Design review of a nanobody against a Faecalibacterium JAB domain protein

The target was a JAB domain-containing protein from Faecalibacterium, possibly one domain of a longer chain. The site combined a helical face, neighbouring strands and a loop, with a mixture of hydrophobic and charged side chains. All structures and binding outcomes described here were computed, and none was measured.

Target sequence: MLITESLYNLLYNLPSAPPEMGGLLGQSKNTINTIFVDSGKISFRKSCQYVPNELLLNQTISDWDAQGIIFKGIFHTHKEGHGCQCLSSADIVYIRSIMNAYVKKLYFPIVIPHTGVFPYLAVYDQLSGLSITPEELNLTL

Starting nanobody: DVQLQESGGGLVQAGGSLRLSCAASGSTSRIFAMGWWRQAPGKEREFVARIEVFGTTELADSVKGRFTISIDSAENTLALQMNRLKPEDTAVYYCFAKAGRDYWGQGTQVTVSS

Predicted complex (target, then binder):
């Protein structure tokens, strides 16, 4: 996953869970350089699980498209420290609910504030179905 | 570019059902919404249904409770299930996709006889 150093620093400095938060990552000029932070639905604030504001996120994707910004991923935060750098079973169920024959390739980074960003790539293939693999994080200016 | 191909149109009696399908090919990675519009003879094209990335759907008021939009994972197609069809549903149905611009299929004819 290729991101700008400035975007990495924004992600690195997000608030620690709980509550978990998430948001959208957008690309222009072949680099992921745009973020939209979503605090999630208020009724789930204390859970270990980020629950997106779907209507808000769909509107943001549409607004980005009008500006030439390409939707590339959905991040969420985990607790600072030796917490989960891996996707939970709930995270996998969520990714499966997003990915389909038309949403074929998205990044799902786990952000552990003040530790790092741990990208996963989800790819939907018509023959083999959904695959989710860890990816390297690459920084650029 | 995105190419869209509709199928499943035809002639059906009022009260009957049809299932439309749309296959997308080409540069589909930018698709963030898909749906259906229709155009009856002598009328403007009208919105029917849309599905978005986060699974939210929207249907036109005239088809709510009768039509359902979904992604058919077995066929990897966008589907429109049309139940309790009326003569007023007679139109050419167009698949659309949003992916940096709007893309349209060639359309499929649905004819509902009384």
């Amino acid at each position: 996953m290729l991101i700008t150093e400035s975007l990495y620093n924004l992600l690195y400095n997000l608030p620690s869970a709980p509550p978990e938060m998430g948001g959208l990552l957008g690309q222009s000029k072949n680099t992921i350089n745009t973020i939209f932070v979503d605090s999630g639905k208020i009724s789930f604030r204390k859970s270990c699980q980020y629950v997106p504001n779907e209507l808000l996120l769909n509107q943001t994707i549409s607004d980005w498209d009008a500006q030439g910004i390409i939707f590339k991923g959905i991040f969420h935060t985990h607790k600072e420290g030796h917490g989960c750098q891996c996707l939970s079973s709930a995270d996998i169920v969520y990714i499966r609910s997003i990915m389909n024959a038309y949403v074929k390739k998205l990044y799902f980074p786990i952000v552990i504030p003040h530790t790092g960003v741990f990208p996963y790539l989800a790819v939907y293939d018509q023959l083999s179905g959904l695959s989710i693999t860890p990816e390297e994080l690459n920084l650029t200016l | 570019d995105v190419q869209l191909q509709e199928s499943g149109g035809g002639l059906v009696q009022a009260g009957g059902s049809l299932r439309l399908s749309c296959a997308a090919s080409g540069s589909t990675s930018r698709i963030f919404a898909m749906g259906w519009w229709r155009q009856a003879p002598g009328k403007e094209r009208e919105f029917v249904a849309r599905i978005e990335v986060f699974g939210t759907t929207e249907l036109a008021d005239s088809v709510k409770g009768r039509f359902t939009i979904s992604i058919d994972s077995a066929e990897n197609t966008l589907a429109l299930q049309m139940n309790r069809l009326k003569p007023e549903d007679t139109a050419v149905y167009y698949c659309f996709a949003k992916a940096g611009r709007d893309y349209w299929g060639q359309g499929t004819q649905v004819t509902v006889s009384s």

Residues are numbered sequentially along each chain, not by an antibody scheme. At the start, the binder's CDR2 lay against the target's helical face around Asn58 and Ile61. CDR1 reached from there to the target's Tyr102, which also met the binder's framework, while CDR3 touched the target's Asp65. This design was the first running best.

Trial 1 combined Phe32Gly in CDR1, Glu52Asp in CDR2 and Gly100Ala in CDR3. On the target, Phe32 had rested against Ile61, Ser62 and Asp65, Glu52 had touched Asn58, and the backbone of Gly100 had hydrogen-bonded to Asp65. The variant ranked far worse, and no reliable binding geometry emerged. Removing the ring at position 32 may have left a gap over the helix, but the three changes could not be judged separately.

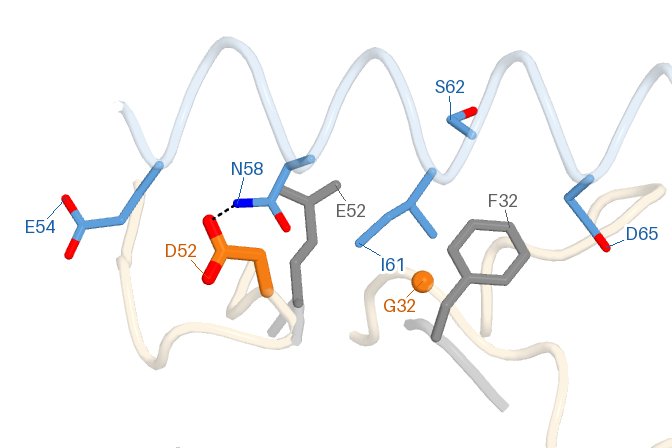
Phe32Gly and Glu52Asp near the target's Asn58, Ile61, Ser62 and Asp65, with old side chains in gray, new ones in orange and target residues in blue. Throughout, dashed lines are the polar contacts of just the one model drawn; some don't hold up in repeat predictions, and the text doesn't count them.

Trial 2 made the single change Phe54Ile in CDR2. The phenylalanine had nestled among the target's Leu24, Glu54, Leu57, Asn58, Ile61, Ile74 and Ile98, with a backbone hydrogen bond to Asn58. Predicted binding was about the same, so the starting design stayed. Isoleucine no longer reached Leu24 or Ile98 but kept the rest, suggesting that this largely hydrophobic pocket did not require an aromatic ring.

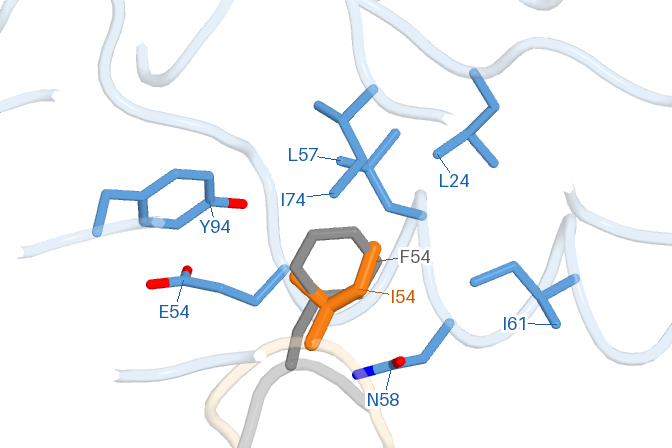
Phe54Ile among the target's Leu24, Glu54, Leu57, Asn58, Ile61 and Ile74.

Trial 3 tested Glu52Asp alone, shortening the acidic side chain that lay against the target's Asn58. Predicted affinity hardly moved, and the change was not kept. Aspartate still touched Asn58, although the binder's Val53 and Phe54 lost some contacts. This change alone was therefore unlikely to explain trial 1.

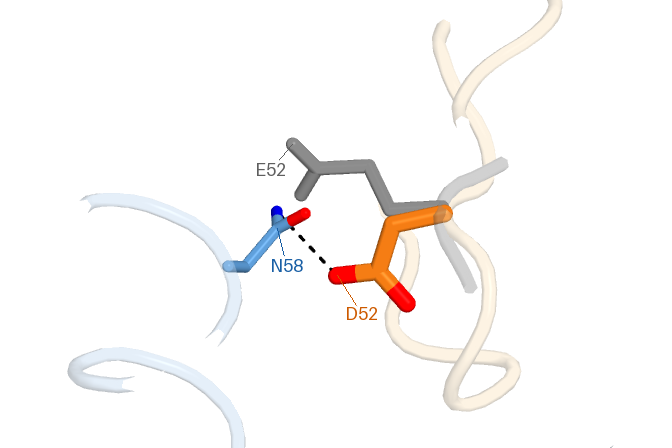
Glu52Asp beside the target's Asn58.

Trial 4 brought together Thr28Tyr, Phe32Tyr and Gly100Met. Thr28, in CDR1, had only grazed the target's Tyr102 and Lys104, while Phe32 covered the helix and Gly100 bonded to Asp65. The variant ranked level with the running best and was set aside. Tyr28 lay against Tyr102 and Lys104 and hydrogen-bonded to the target's Ala101 backbone, and the binder's Ser29 gained backbone bonds to Lys104 and Lys105. However, Tyr32 lost the target's Ser62 and Met100 lacked the bond to Asp65, so gains and losses may have cancelled.

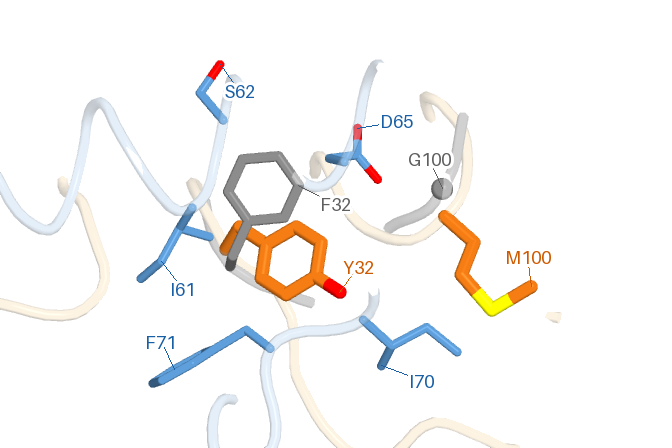
Phe32Tyr and Gly100Met near the target's Ile61, Ser62, Asp65, Ile70 and Phe71.

Trial 5 introduced Ser29Asp and Arg30Asn in CDR1, along with Glu52Gly. Ser29 had no lasting contact, Arg30 leaned on the target's Ile70, and Glu52 touched the target's Asn58. Predicted binding was essentially unchanged, and nothing was carried forward. Asp29 merely brushed the target's Lys104 and Lys105, Asn30 skimmed Ile70 and Lys72, and Gly52 was scarcely in reach of Asn58. Neither long side chain appeared essential, at least in this combination.

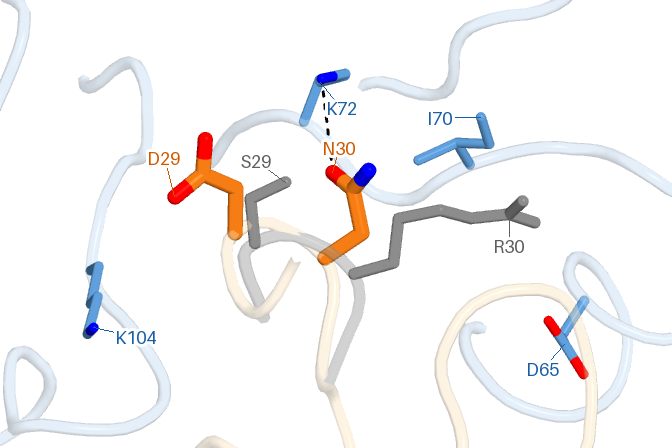
Arg30Asn and Ser29Asp near the target's Asp65, Ile70, Lys72 and Lys104.

In trial 6 the change was Ala99His, at a CDR3 position in only faint contact with the target's Asp65. Predicted affinity was lower, and alanine was retained. Histidine made the same marginal contact, so the interface offered no clear explanation.

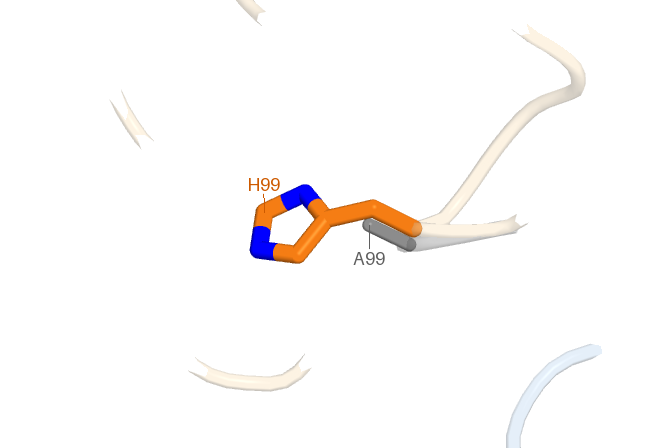
Ala99His, with no target residue close enough to be drawn.

Trial 7 tried Arg30Val, replacing the long, charged CDR1 side chain that rested on the target's Ile70. This was predicted to stabilize the complex, and the variant became the running best. Valine settled against a different patch, the target's Phe71, Val103 and Leu106. The binder's Ile31 and Thr77 also gained backbone hydrogen bonds to the target's Tyr102. A compact hydrophobic group probably suited this patch and let the neighbouring backbone sit closer.

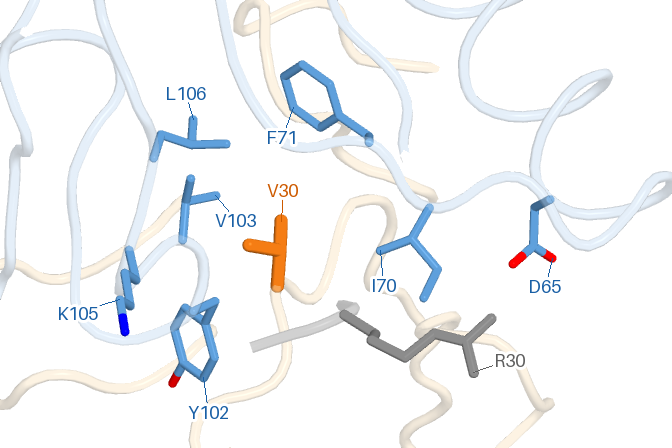
Arg30Val near the target's Ile70, Phe71, Tyr102, Val103 and Leu106.

Trial 8 followed with Val30Ile, adding one carbon to the side chain that met the target's Phe71, Val103 and Leu106. The variant was predicted to bind more weakly, so valine stayed. Isoleucine touched the same residues, leaving the cause uncertain, though the space may have been too tight for it.

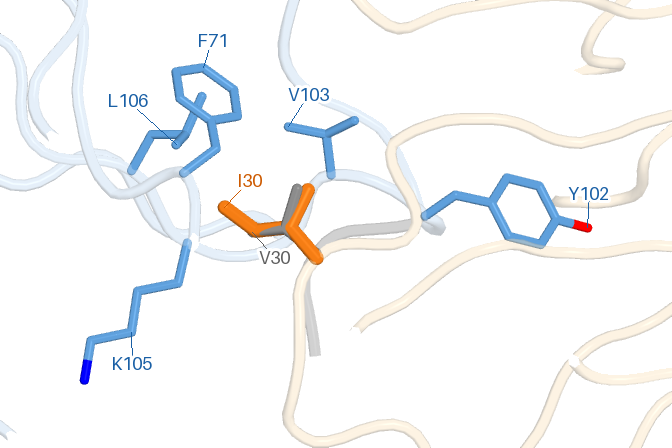
Val30Ile against the target's Phe71, Val103 and Leu106.

Trial 9 combined Ser27Asp in CDR1 with Phe32Tyr and Gly100Arg. Ser27 had no persistent partner, Phe32 lay on the target's Ile61, Ser62 and Asp65, and Gly100 bonded to Asp65. Predicted binding was weaker, and the set was dropped. Asp27 found no partner either, and Tyr32 exchanged the target's Ser62 for Phe71. Arg100 only brushed Asp65 and Ile70, forming no salt bridge. The binder's Gly26 gained a bond to the target's Lys104, but Thr77 lost its bond to Tyr102. The missing bonds at positions 77 and 100 may have mattered, although no single change could be blamed.

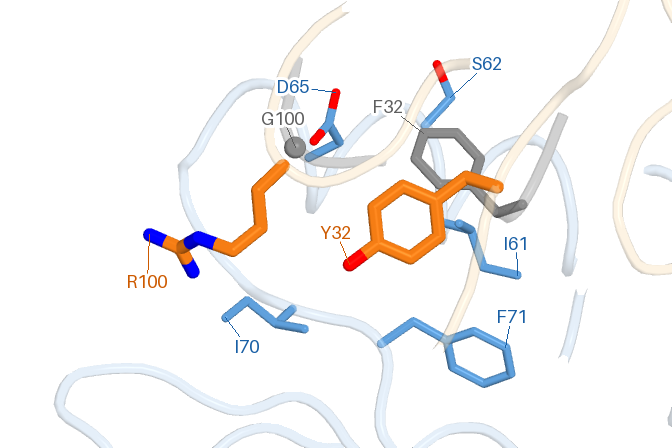
Phe32Tyr and Gly100Arg near the target's Ile61, Ser62, Asp65, Ile70 and Phe71.

Trial 10 made the change Thr28Trp, at a position with no stable target contact in the running best. Predicted affinity was higher, and tryptophan was carried forward alongside Val30. It lay against the target's Tyr102 and Lys104 and hydrogen-bonded to the backbone of Ala101 and Tyr102, while the binder's Ile71 lost touch with the target's Asn100. A broad ring with a hydrogen-bond donor seemed to suit this loop. Tyr28 had made similar contacts in trial 4, where the accompanying changes may have masked any benefit.

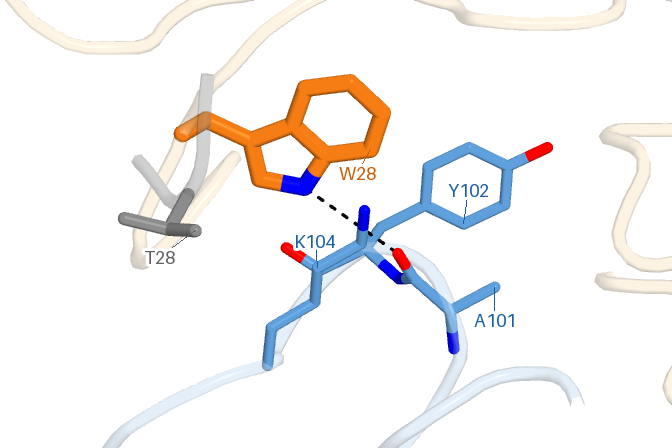
Thr28Trp beside the target's Ala101, Tyr102 and Lys104.

Trial 11 altered CDR2 with Glu52Gln, Phe54Asp and Thr56Tyr. Glu52 had touched the target's Asn58 and Phe54 had filled the pocket. Thr56 had contacted the target's Glu54 and Leu55 and hydrogen-bonded to Asn58. Predicted binding was far weaker, with no trustworthy placement of the nanobody, and the running best stood. A negative charge in a hydrophobic pocket beside a target glutamate was a plausible cause, but the bulky Tyr56 could also have contributed.

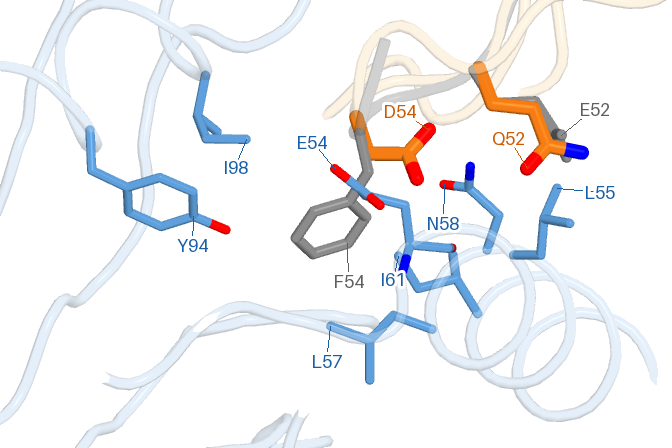
Phe54Asp and Glu52Gln, laid onto the earlier design's pose, near the target's Glu54, Leu57, Asn58, Ile61 and Ile98.

Trial 12 tested Phe54Arg alone, putting a positive charge where the ring had sat among the target's Leu24, Leu57, Ile61, Ile74 and Ile98. The change was predicted to destabilize the complex greatly and was discarded. Arginine made only glancing contact with the target's Glu54 and Ile98, and the nanobody shifted. The binder's Val53 lost the target's Phe71, and Leu78 lost a backbone bond to Tyr102. With trials 2 and 11, this suggested that the pocket needed a hydrophobic occupant, despite the glutamate beside it.

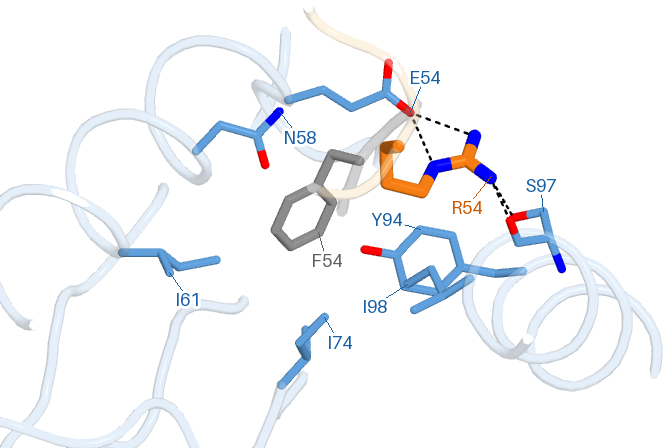
Phe54Arg near the target's Glu54, Asn58, Ile61, Ile74 and Ile98.

Trial 13 combined Ser29Asp, Ile31Leu and Phe54Ile. By then Ser29 was bonded backbone to backbone with the target's Lys104 and Lys105. Ile31 lay against the target's Tyr102 and bonded to its backbone, and Phe54 occupied the pocket. The variant was predicted to bind more tightly, and all three changes entered the running best. Asp29 kept the backbone bonds, pressed against Lys105 and formed a salt bridge with the target's Lys72. Leu31 preserved the earlier contacts, and Ile54 behaved as in trial 2. The salt bridge was an appealing explanation, but Asp29 was never tested alone. It had formed no such bridge in trial 5, so it may have depended on the remodelled CDR1.

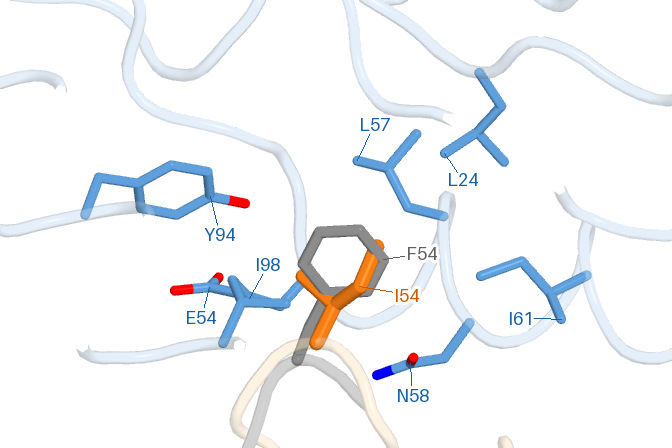
Phe54Ile among the target's Leu24, Glu54, Leu57, Asn58, Ile61 and Ile98.

Trial 14 applied Phe32Arg to the ring covering the target's Ile61, Ser62 and Asp65. Predicted affinity stayed about level, and phenylalanine remained. Arginine formed a salt bridge with Asp65 and a hydrogen bond to Ser62 but gave up Ile61. The binder's Val30 and Val53 also lost the target's Phe71, and Ile54 lost packing against Asn58. The polar gains apparently just offset the lost packing.

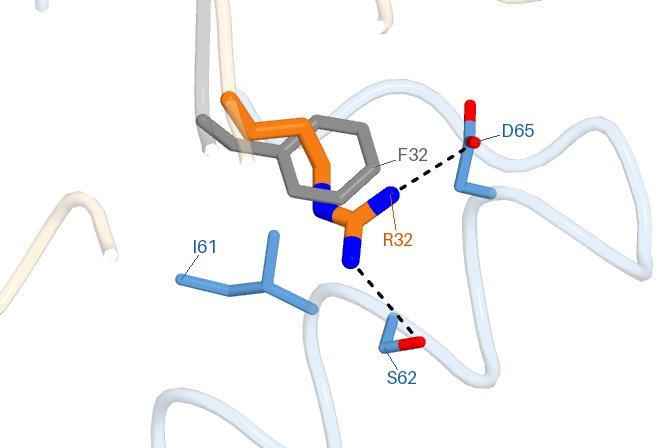
Phe32Arg beside the target's Ile61, Ser62 and Asp65.

Trial 15 placed a smaller, polar ring over the same target residues with Phe32His. It ranked much the same as the running best and was not adopted. Histidine touched Ile61 and hydrogen-bonded to Asp65. The binder's Val30 and Val53 again lost the target's Phe71, and Trp28 lost its bond to Ala101, which suggested another even trade.

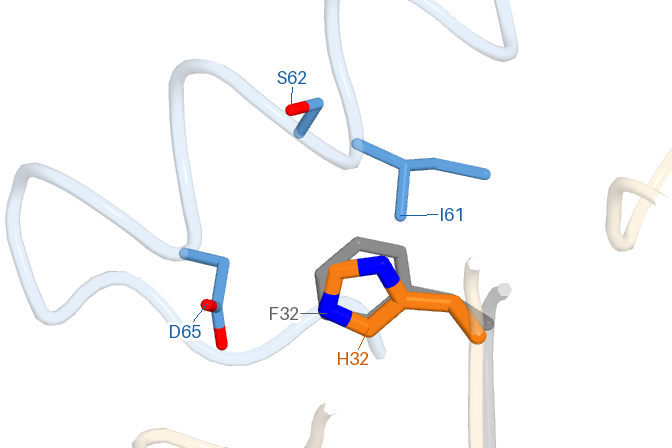
Phe32His beside the target's Ile61, Ser62 and Asp65.

The best design overall came from trial 13 and carried Thr28Trp, Ser29Asp, Arg30Val, Ile31Leu and Phe54Ile. It ranked far better than the start, and its interface was predicted with confidence.

Final nanobody: DVQLQESGGGLVQAGGSLRLSCAASGSWDVLFAMGWWRQAPGKEREFVARIEVIGTTELADSVKGRFTISIDSAENTLALQMNRLKPEDTAVYYCFAKAGRDYWGQGTQVTVSS

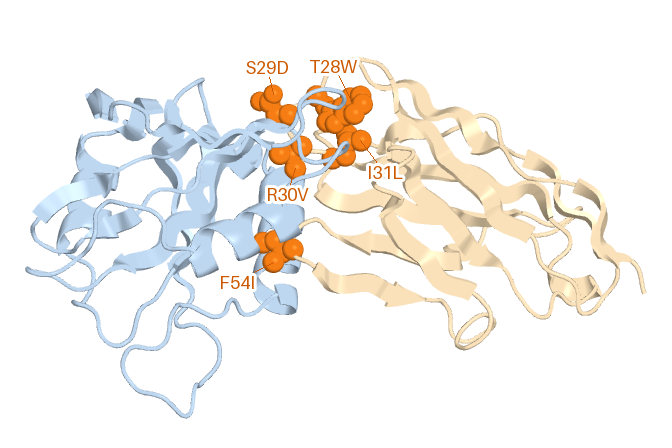
The final complex, with the target in pale blue, the binder in pale orange and the side chains that differ from the start as orange spheres.

The predictions favored a binder that gripped both the target's Tyr102 loop and the pocket by its helical face. In CDR1, they favored tryptophan at position 28 against the loop and valine at 30 against the target's Phe71, Val103 and Leu106. Aspartate at 29, near the target's lysines, and leucine at 31 were supported only as part of a set. The binder's Cys22, Ala24, Leu31, Met34, Ile71, Asn76 and Leu78 surrounded Tyr102 with packing and backbone bonds. In CDR2, the predictions favored a hydrophobic residue at 54, either phenylalanine or isoleucine. Position 52 was permissive, and 32 accepted phenylalanine, histidine or arginine. The choices to avoid were charge at 54, isoleucine at 30 and histidine at 99. Glycine at 32, tyrosine at 56 and replacements for Gly100 deserved caution, although they were seen only alongside other changes.